# Refining a nanobody against an archaeal DUF424 protein

The surface covered by this nanobody runs along a helix of the target and spills onto neighbouring strands and loops, mixing lysines and glutamates with small and aliphatic residues. The target is a DUF424 family protein from a Candidatus Woesearchaeota archaeon, and the sequence shown may be one domain of it. Every structure and binding effect described here was computed, not measured.

Target sequence: MNIKIHKTKFSTTVALCDSNLIGKILKDKNPEIKLSERFYKGEDLSEEKVIAILKGANSTNIVGEKSIRIALKAGVIDKENIRKIKGVPFAISIAL

Starting nanobody: EVQLVESGGGLVQAGGSLRLSCVASGISLDDDINAWYRQPPGNERDWVATIVYDRKTYADSVKGRFTVSRDNAKNTLYLQMNSLEPEDTATYYCWDYKGDIWGQGTLVTVSS

Predicted complex (target, then binder):
Amino acid sequence: MNIKIHKTKFSTTVALCDSNLIGKILKDKNPEIKLSERFYKGEDLSEEKVIAILKGANSTNIVGEKSIRIALKAGVIDKENIRKIKGVPFAISIAL
Amino acid sequence: EVQLVESGGGLVQAGGSLRLSCVASGISLDDDINAWYRQPPGNERDWVATIVYDRKTYADSVKGRFTVSRDNAKNTLYLQMNSLEPEDTATYYCWDYKGDIWGQGTLVTVSS
């Protein structure tokens, strides 16, 4: 499970991606998503550590079946927020 | 060497309060992500609280009773536990993201 923390002046964004998806391009008619290493490749951490980091994030960007399952368990996304591109689920959340 | 040492655990009566400390050495907690976890006897380790800069988040079971804080001058993470209940009995661990390290834990026993 790859987790990358992106810190800005005002907030923290957590990118969580299934390791086997990093570097892939998910093409559809209008949206094309590249799962770039610069944005997604970070630390390989256990589920319990990933959950703690997700719960502390201002926003999350979640890609892949395993990552989505963990994000749902952490309560940072809802089923209604999950989208798919070429069968790969993803979600973006913002904490208010 | 990089090390986290928890302290402040012990036996306390229900309704009581306890403050746990986690002293870091070899790594600065400043500008870091830290968390408290607990492992009840015979159960898996559960997340308790996270601190990211100024942002503090808590498990529902402890919200309003526990407060996480950090003293950067002392390089110490704290967990203030109020209104303790027997179900809060557990070994409490601190975790540091930058070092990806755990402390050895401190036992908290809450008697009824």
């Amino acid at each position: 499970m790859n987790i990358k923390i992106h810190k800005t002046k005002f907030s923290t964004t957590v990118a969580l991606c299934d390791s086997n998806l990093i570097g892939k391009i998910l093409k559809d008619k209008n949206p094309e998503i590249k799962l770039s290493e610069r944005f997604y490749k970070g630390e390989d951490l256990s589920e319990e550590k990933v959950i703690a980091i997700l719960k502390g994030a201002n926003s999350t960007n979640i890609v892949g079946e395993k990552s989505i399952r963990i994000a749902l368990k952490a309560g940072v996304i809802d089923k209604e927020n999950i989208r798919k591109i070429k069968g790969v689920p993803f979600a973006i959340s913002i904490a208010l | 060497e990089v090390q986290l040492v928890e302290s402040g655990g012990g036996l306390v009566q229900a309704g009581g309060s306890l403050r746990l400390s986690c002293v870091a050495s070899g790594i600065s907690l400043d500008d870091d992500i830290n968390a408290w976890y607990r492992q009840p006897p015979g159960n898996e380790r559960d997340w308790v609280a996270t601190i990211v800069y100024d942002r503090k988040t808590y498990a529902d079971s402890v919200k309003g009773r526990f407060t996480v804080s950090r003293d950067n001058a002392k390089n110490t993470l704290y967990l203030q536990m109020n209104s303790l209940e027997p179900e809060d009995t557990a070994t409490y661990y601190c975790w540091d993201y930058k070092g990806d390290i755990w402390g050895q834990g401190t036992l908290v026993t809450v008697s009824s």

Residues are numbered sequentially along each chain, not by an antibody scheme. Each candidate carried one substitution and was compared with the reference, the best design up to that point.

## 1. V to R at position 52

Changing V to R at position 52, in CDR2, made the modelled interface deteriorate. Valine had rested against the target's G56, whereas the arginine candidate could not be placed reliably. A long, charged side chain may be hard to accommodate so close to the target's backbone.

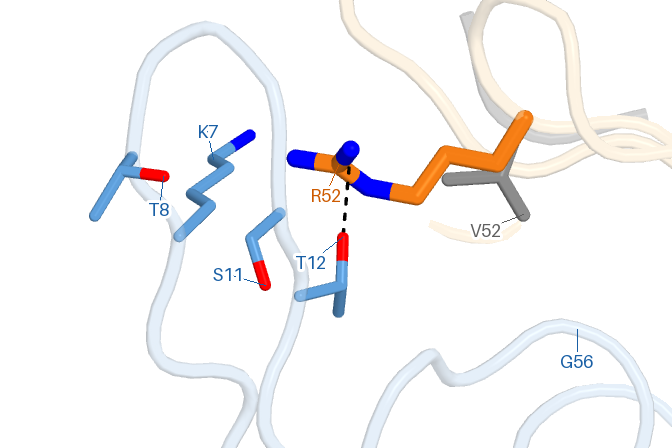
V to R at position 52, with the old side chain in gray, the new one in orange and target residues, including K7, T12 and G56, in blue. The close-ups each come from a single predicted structure, whose polar contacts are dashed; the text goes by what most predictions agree on, which may be fewer bonds.

## 2. W to L at position 95

The modelled interface deteriorated with W to L at position 95, in CDR3. Tryptophan had lain against K49 and I53 of the target helix, and with leucine the binding geometry became uncertain. Leucine is also hydrophobic, but probably lacked the broad, flat face needed to cover this patch.

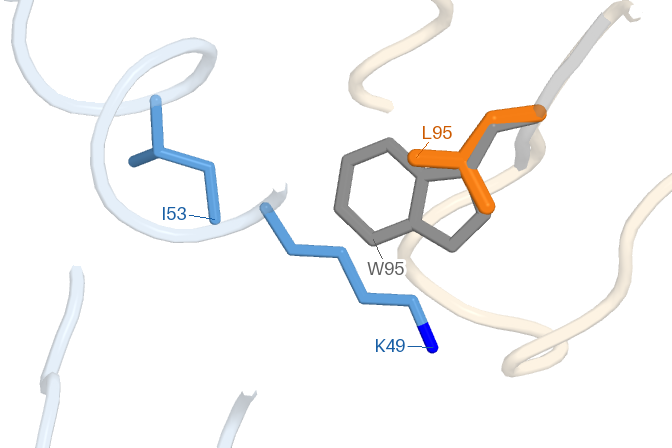
W to L at position 95, laid onto the earlier design's pose, beside target residues K49 and I53.

## 3. T to D at position 50

With T to D at position 50, in CDR2, the modelled interface deteriorated. Threonine had hydrogen bonded to the backbone of the target's A52, and no dependable arrangement emerged with aspartate. A likely reason is that a hydroxyl can donate a hydrogen bond to a backbone carbonyl, which a charged carboxylate cannot.

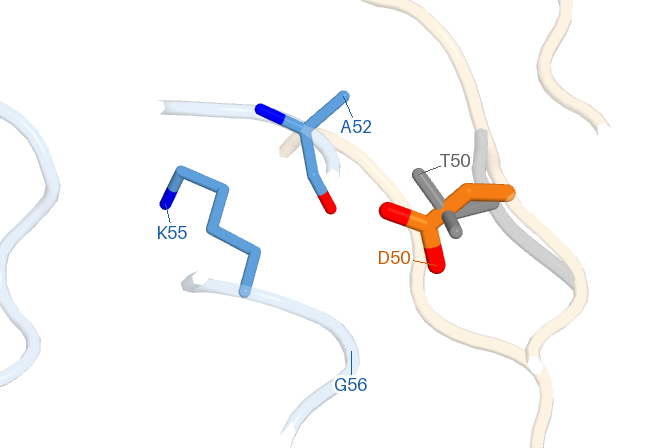
T to D at position 50, laid onto the earlier design's pose, near target residues A52, K55 and G56.

## 4. D to S at position 100

Substituting D to S at position 100, in CDR3, led the modelled interface to deteriorate. Aspartate had formed a salt bridge with the target's K49. Neutral serine cannot supply that charge pairing, which may explain why the candidate's placement was doubtful.

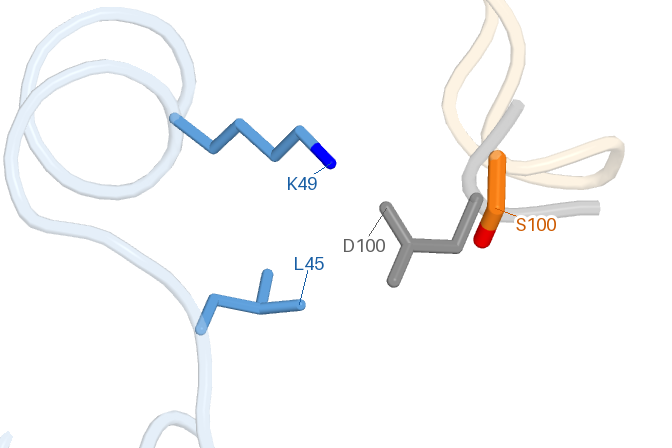
D to S at position 100, with target residues L45 and K49.

## 5. D to S at position 31

The candidate with D to S at position 31, in CDR1, had a poorer modelled interface. This aspartate had paired with the target's K7, and without it the nanobody found no convincing orientation. The charge attraction apparently helped to position the starting design.

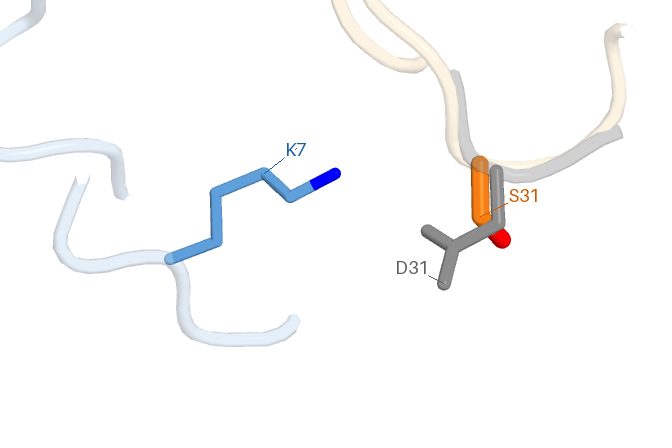
D to S at position 31, with the target's K7.

## 6. Y to A at position 97

After Y to A at position 97, in CDR3, the modelled interface deteriorated. Tyrosine had reached across the target's I5, E43, L45 and I53, while the alanine candidate gave no trustworthy complex. A methyl group was presumably too small to cover this largely hydrophobic patch. The starting design remained the reference.

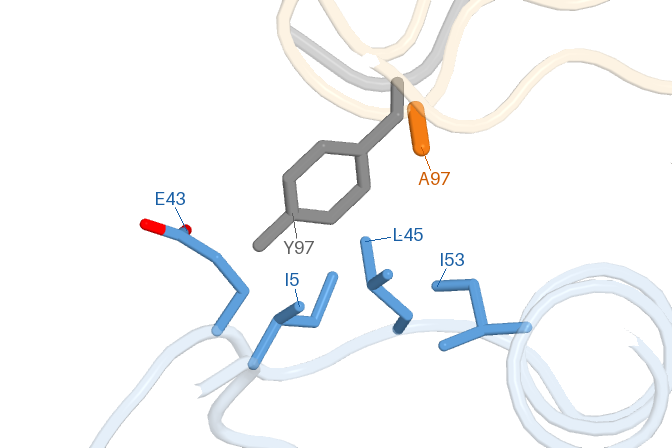
Y to A at position 97, with target residues I5, E43, L45 and I53.

## 7. V to N at position 52

V to N at position 52 improved the modelled interface greatly. Asparagine kept valine's contact with the target's G56 and added hydrogen bonds to that residue's backbone and to the target's T12. Its compact amide can both donate and accept hydrogen bonds, and seems to have satisfied polar groups that valine could only cover.

The nanobody also gained packing along the target helix: its Y37 met A52, its W47 met I51 and its T50 met K55. Its R55 gave up a hydrogen bond to the target's G56 backbone. This candidate became the reference.

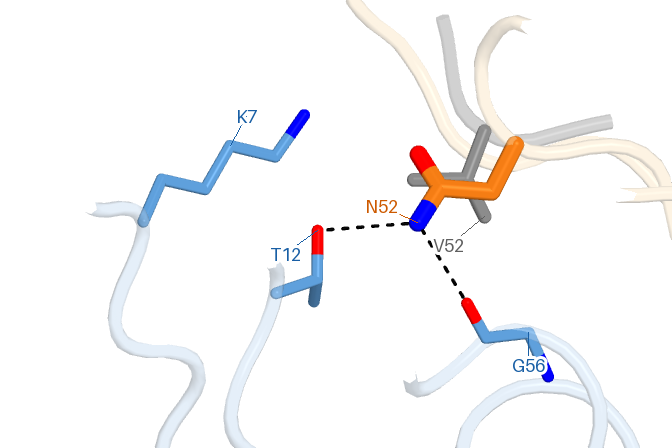
V to N at position 52, with target residues K7, T12 and G56.

## 8. N to W at position 52

The modelled interface deteriorated sharply on changing N to W at position 52. Tryptophan touched a wider area, spanning the target's I5, T12, V14, G56 and A57, but asparagine's hydrogen bonds disappeared. So did the helix packing just gained by the nanobody's Y37, W47 and T50. Together with the arginine result, this suggested that bulk here hinders close seating, however much surface the side chain itself covers.

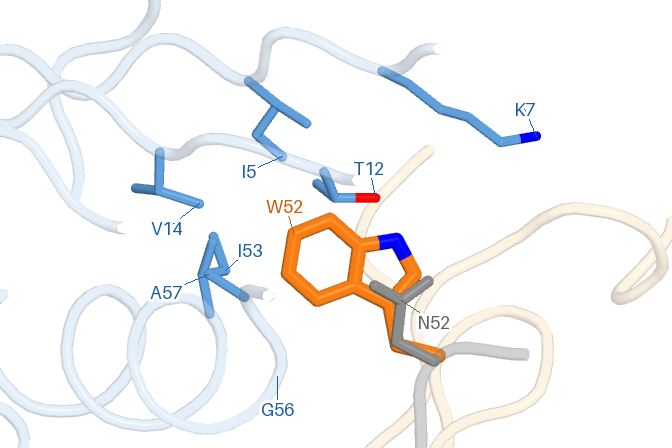
N to W at position 52, among target residues including I5, T12, V14, G56 and A57.

## 9. R to K at position 55

R to K at position 55, in CDR2, left the modelled interface essentially unchanged. In the reference, arginine lay against the target's G56 and hydrogen bonded to the backbone of the target's K55 and A57. Lysine lost those bonds but contacted the target's G56 and A57. A long, positive side chain may have been enough here, near the end of the helix, where exposed carbonyls tend to favour positive charge. The reference kept arginine.

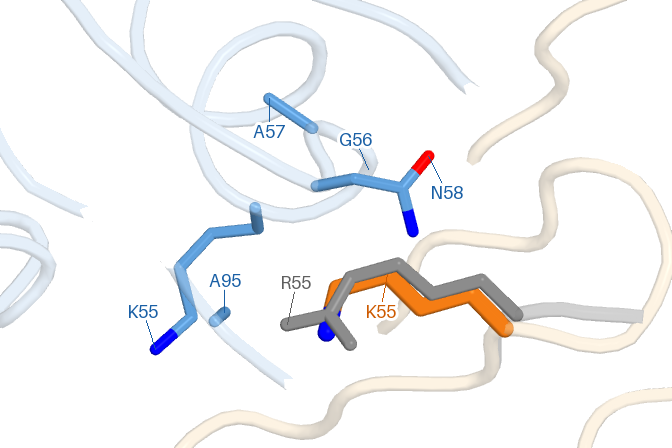
R to K at position 55, near target residues including K55, G56 and A57.

## 10. R to S at position 55

With R to S at position 55, the modelled interface deteriorated severely. Arginine's hold on the target backbone from K55 to A57 gave way to an unresolved placement. Serine has neither the reach nor the charge of arginine and lysine, and either loss could have been responsible.

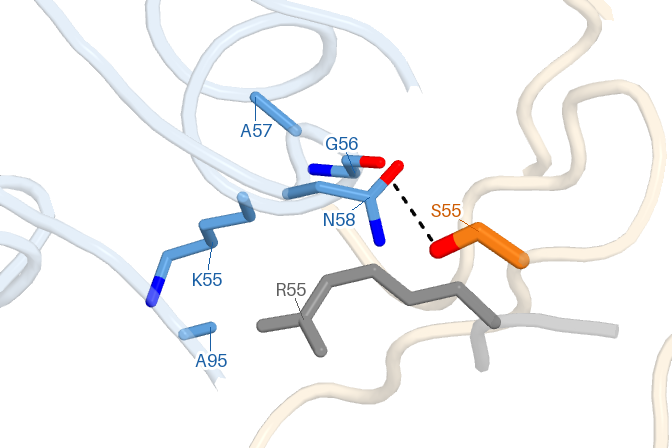
R to S at position 55, near target residues including K55, G56 and A57.

## 11. W to Y at position 95

The modelled interface held roughly steady after W to Y at position 95. Tryptophan had covered the target's K49, A52 and I53, whereas tyrosine kept only K49. The nanobody's I33 picked up contact with the target's I53, perhaps in compensation, while its Y97 lost both packing and a hydrogen bond with the target's E43. Given the leucine result, an aromatic ring appeared to be the useful feature. Tryptophan stayed in the reference.

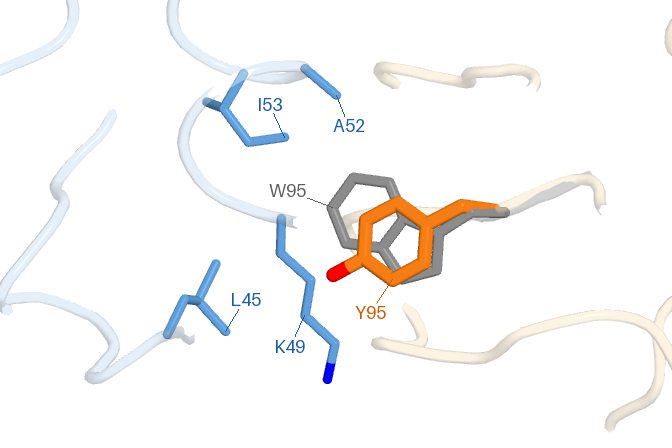
W to Y at position 95, with target residues L45, K49, A52 and I53.

## 12. R to Q at position 55

R to Q at position 55 caused a large deterioration in the modelled interface. Arginine had bonded to the target's K55 and A57 backbone, but the glutamine candidate could not be positioned with any certainty. Glutamine is fairly long and can donate hydrogen bonds, so the contrast with lysine pointed to positive charge as the likely requirement.

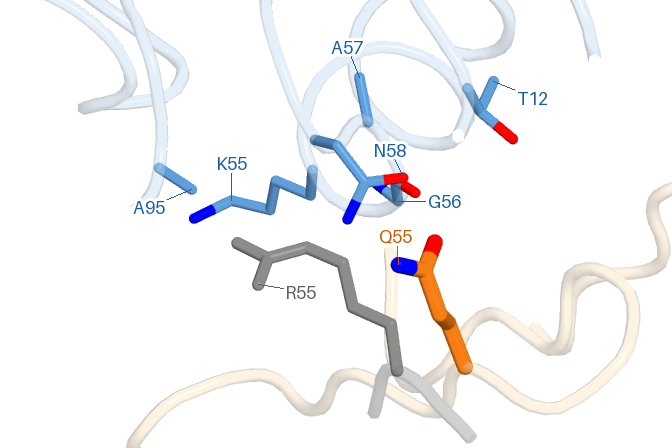
R to Q at position 55, near target residues including K55, G56, A57 and N58.

## 13. Y to W at position 53

On changing Y to W at position 53, in CDR2, the modelled interface deteriorated. Tryptophan kept tyrosine's contact with the target's K7 and extended it to I5. However, the nanobody's N52 lost its hydrogen bond to the target's T12, and its W47 and T50 lost packing against the target's I51 and K55, respectively. The larger ring may have nudged its neighbours out of place.

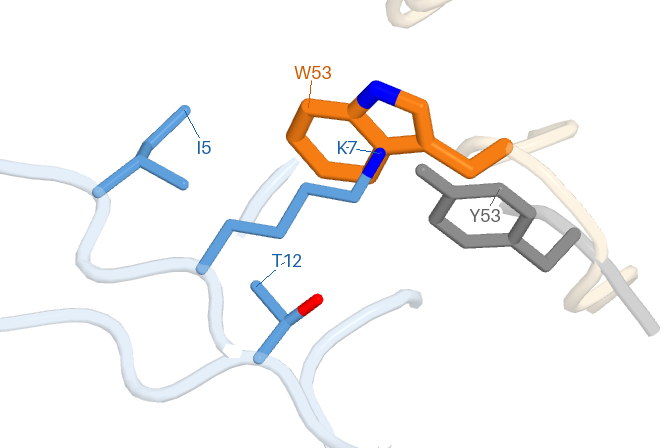
Y to W at position 53, with target residues I5, K7 and T12.

## 14. D to S at position 100

D to S at position 100, now made in the reference carrying N52, again caused the modelled interface to deteriorate. The salt bridge to the target's K49 vanished, and serine made no lasting contact in its place. The charge pair thus seemed useful even with the added hydrogen bonds in CDR2.

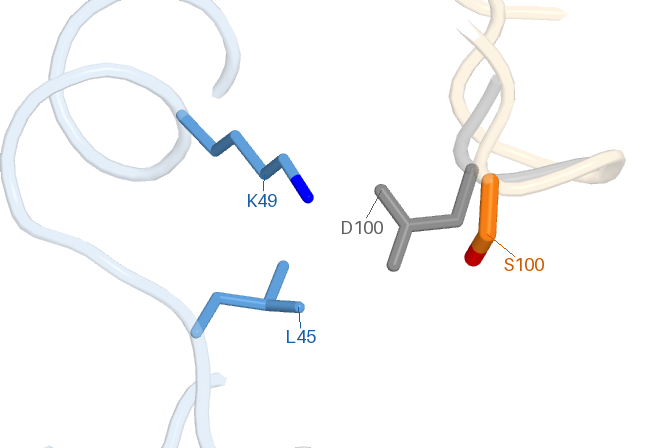
D to S at position 100, beside target residues L45 and K49.

## 15. D to S at position 32

The modelled interface improved with D to S at position 32, in CDR1. Aspartate had made no persistent contact with the target, and serine only grazed the target's K7, so the contacts did not explain the gain. Removing an unpaired charge may have helped the loop settle. This candidate became the reference, carrying S32 alongside N52.

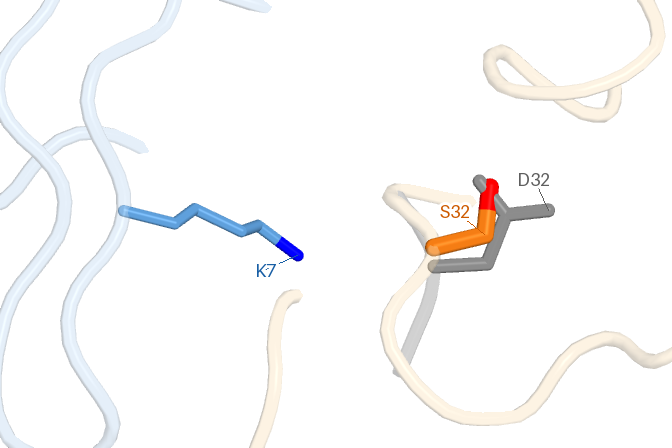
D to S at position 32, with the target's K7.

## 16. K to L at position 56

Following K to L at position 56, in CDR2, the modelled interface deteriorated. Neither side chain consistently touched the target. Even so, the nanobody's T50 lost its packing against the target's K55, and its N52 lost a hydrogen bond that it made to the target's K7 in the reference. The effect was probably indirect, perhaps through a shift in the shape of CDR2.

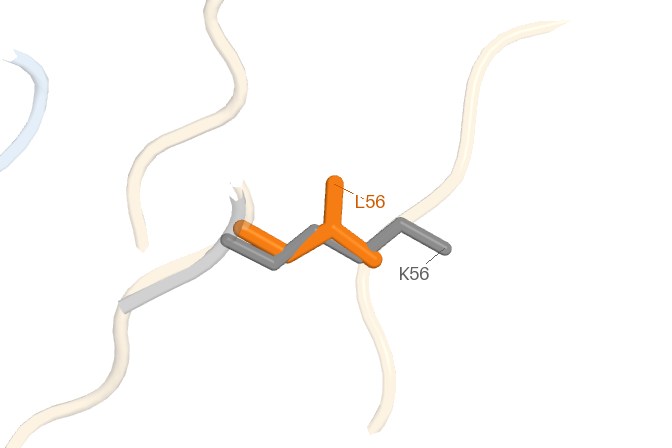
K to L at position 56, with no target residue close enough to be drawn.

## 17. Y to H at position 97

Y to H at position 97 improved the modelled interface. Histidine retained tyrosine's packing against the target's I5, E43 and I53 and its hydrogen bond to E43, giving up only L45. No new contact accounted for the improvement. A smaller polar ring may simply have fitted more comfortably beside the glutamate, while still providing the cover that alanine could not. The substitution was carried into the reference.

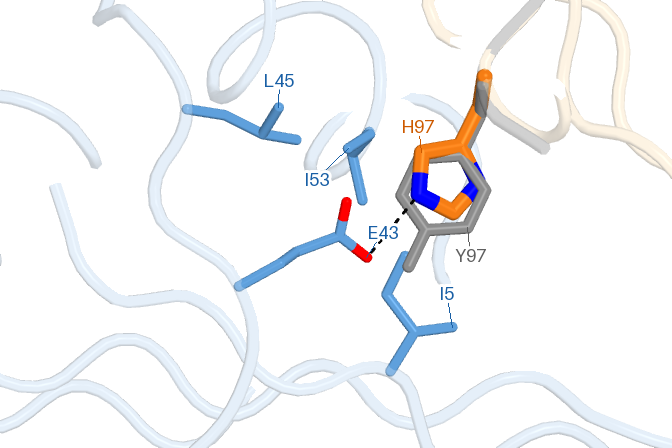
Y to H at position 97, alongside target residues I5, E43, L45 and I53.

## 18. R to S at position 55

When R to S at position 55 was made in this reference, the modelled interface deteriorated, though less steeply than before. Serine only brushed the target's G56, and arginine's hydrogen bonds to the target's K55 and A57 backbone were gone. The rest of the interface may have cushioned the loss, but a long, positive side chain still appeared preferable.

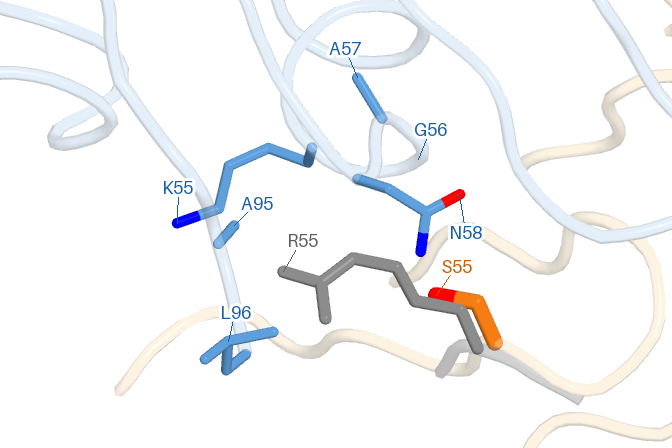
R to S at position 55, with target residues including K55, G56, A57 and N58.

## The best design

The best design combined D to S at position 32, V to N at position 52 and Y to H at position 97. Its modelled interface was confidently placed and greatly improved over the start.

Final nanobody: EVQLVESGGGLVQAGGSLRLSCVASGISLDDSINAWYRQPPGNERDWVATINYDRKTYADSVKGRFTVSRDNAKNTLYLQMNSLEPEDTATYYCWDHKGDIWGQGTLVTVSS

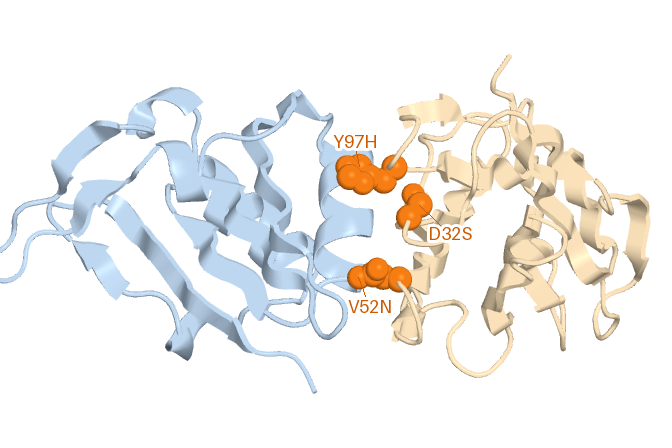
The whole final complex, with the target in pale blue, the nanobody in pale orange and the side chains that differ from the start as orange spheres.

## What this target wants from a binder

Along the target helix, the predictions favour aromatic cover bordered by complementary charges. Nanobody position 95 suited tryptophan or tyrosine over the target's K49, with aspartate at 100 pairing with the same lysine. The framework residues Y37, W47 and W102 also lay against the helix, and the nanobody's R45 paired with the target's E48, although none of these was varied. At position 97, a ring able to cover the target's I5 and I53 and hydrogen bond to E43 was favoured, histidine most of all.

Around the end of the helix, the predictions favour polar groups in CDR2 that engage the target backbone: threonine at 50, a compact asparagine at 52, and arginine at 55, where lysine did about as well. Tyrosine at 53 and lysine at 56 were preferred to the alternatives tried. In CDR1, serine was favoured at 32 and aspartate at 31, though the latter was tested only in the starting design and met the target's K7 through its backbone in the final one.

The predictions argue against extra bulk at 52 or 53, aspartate at 50, neutral residues at 55 or 100, and loss of the rings at 95 or 97. Wider contact at one position did not help when it came at the cost of neighbouring hydrogen bonds and helix packing.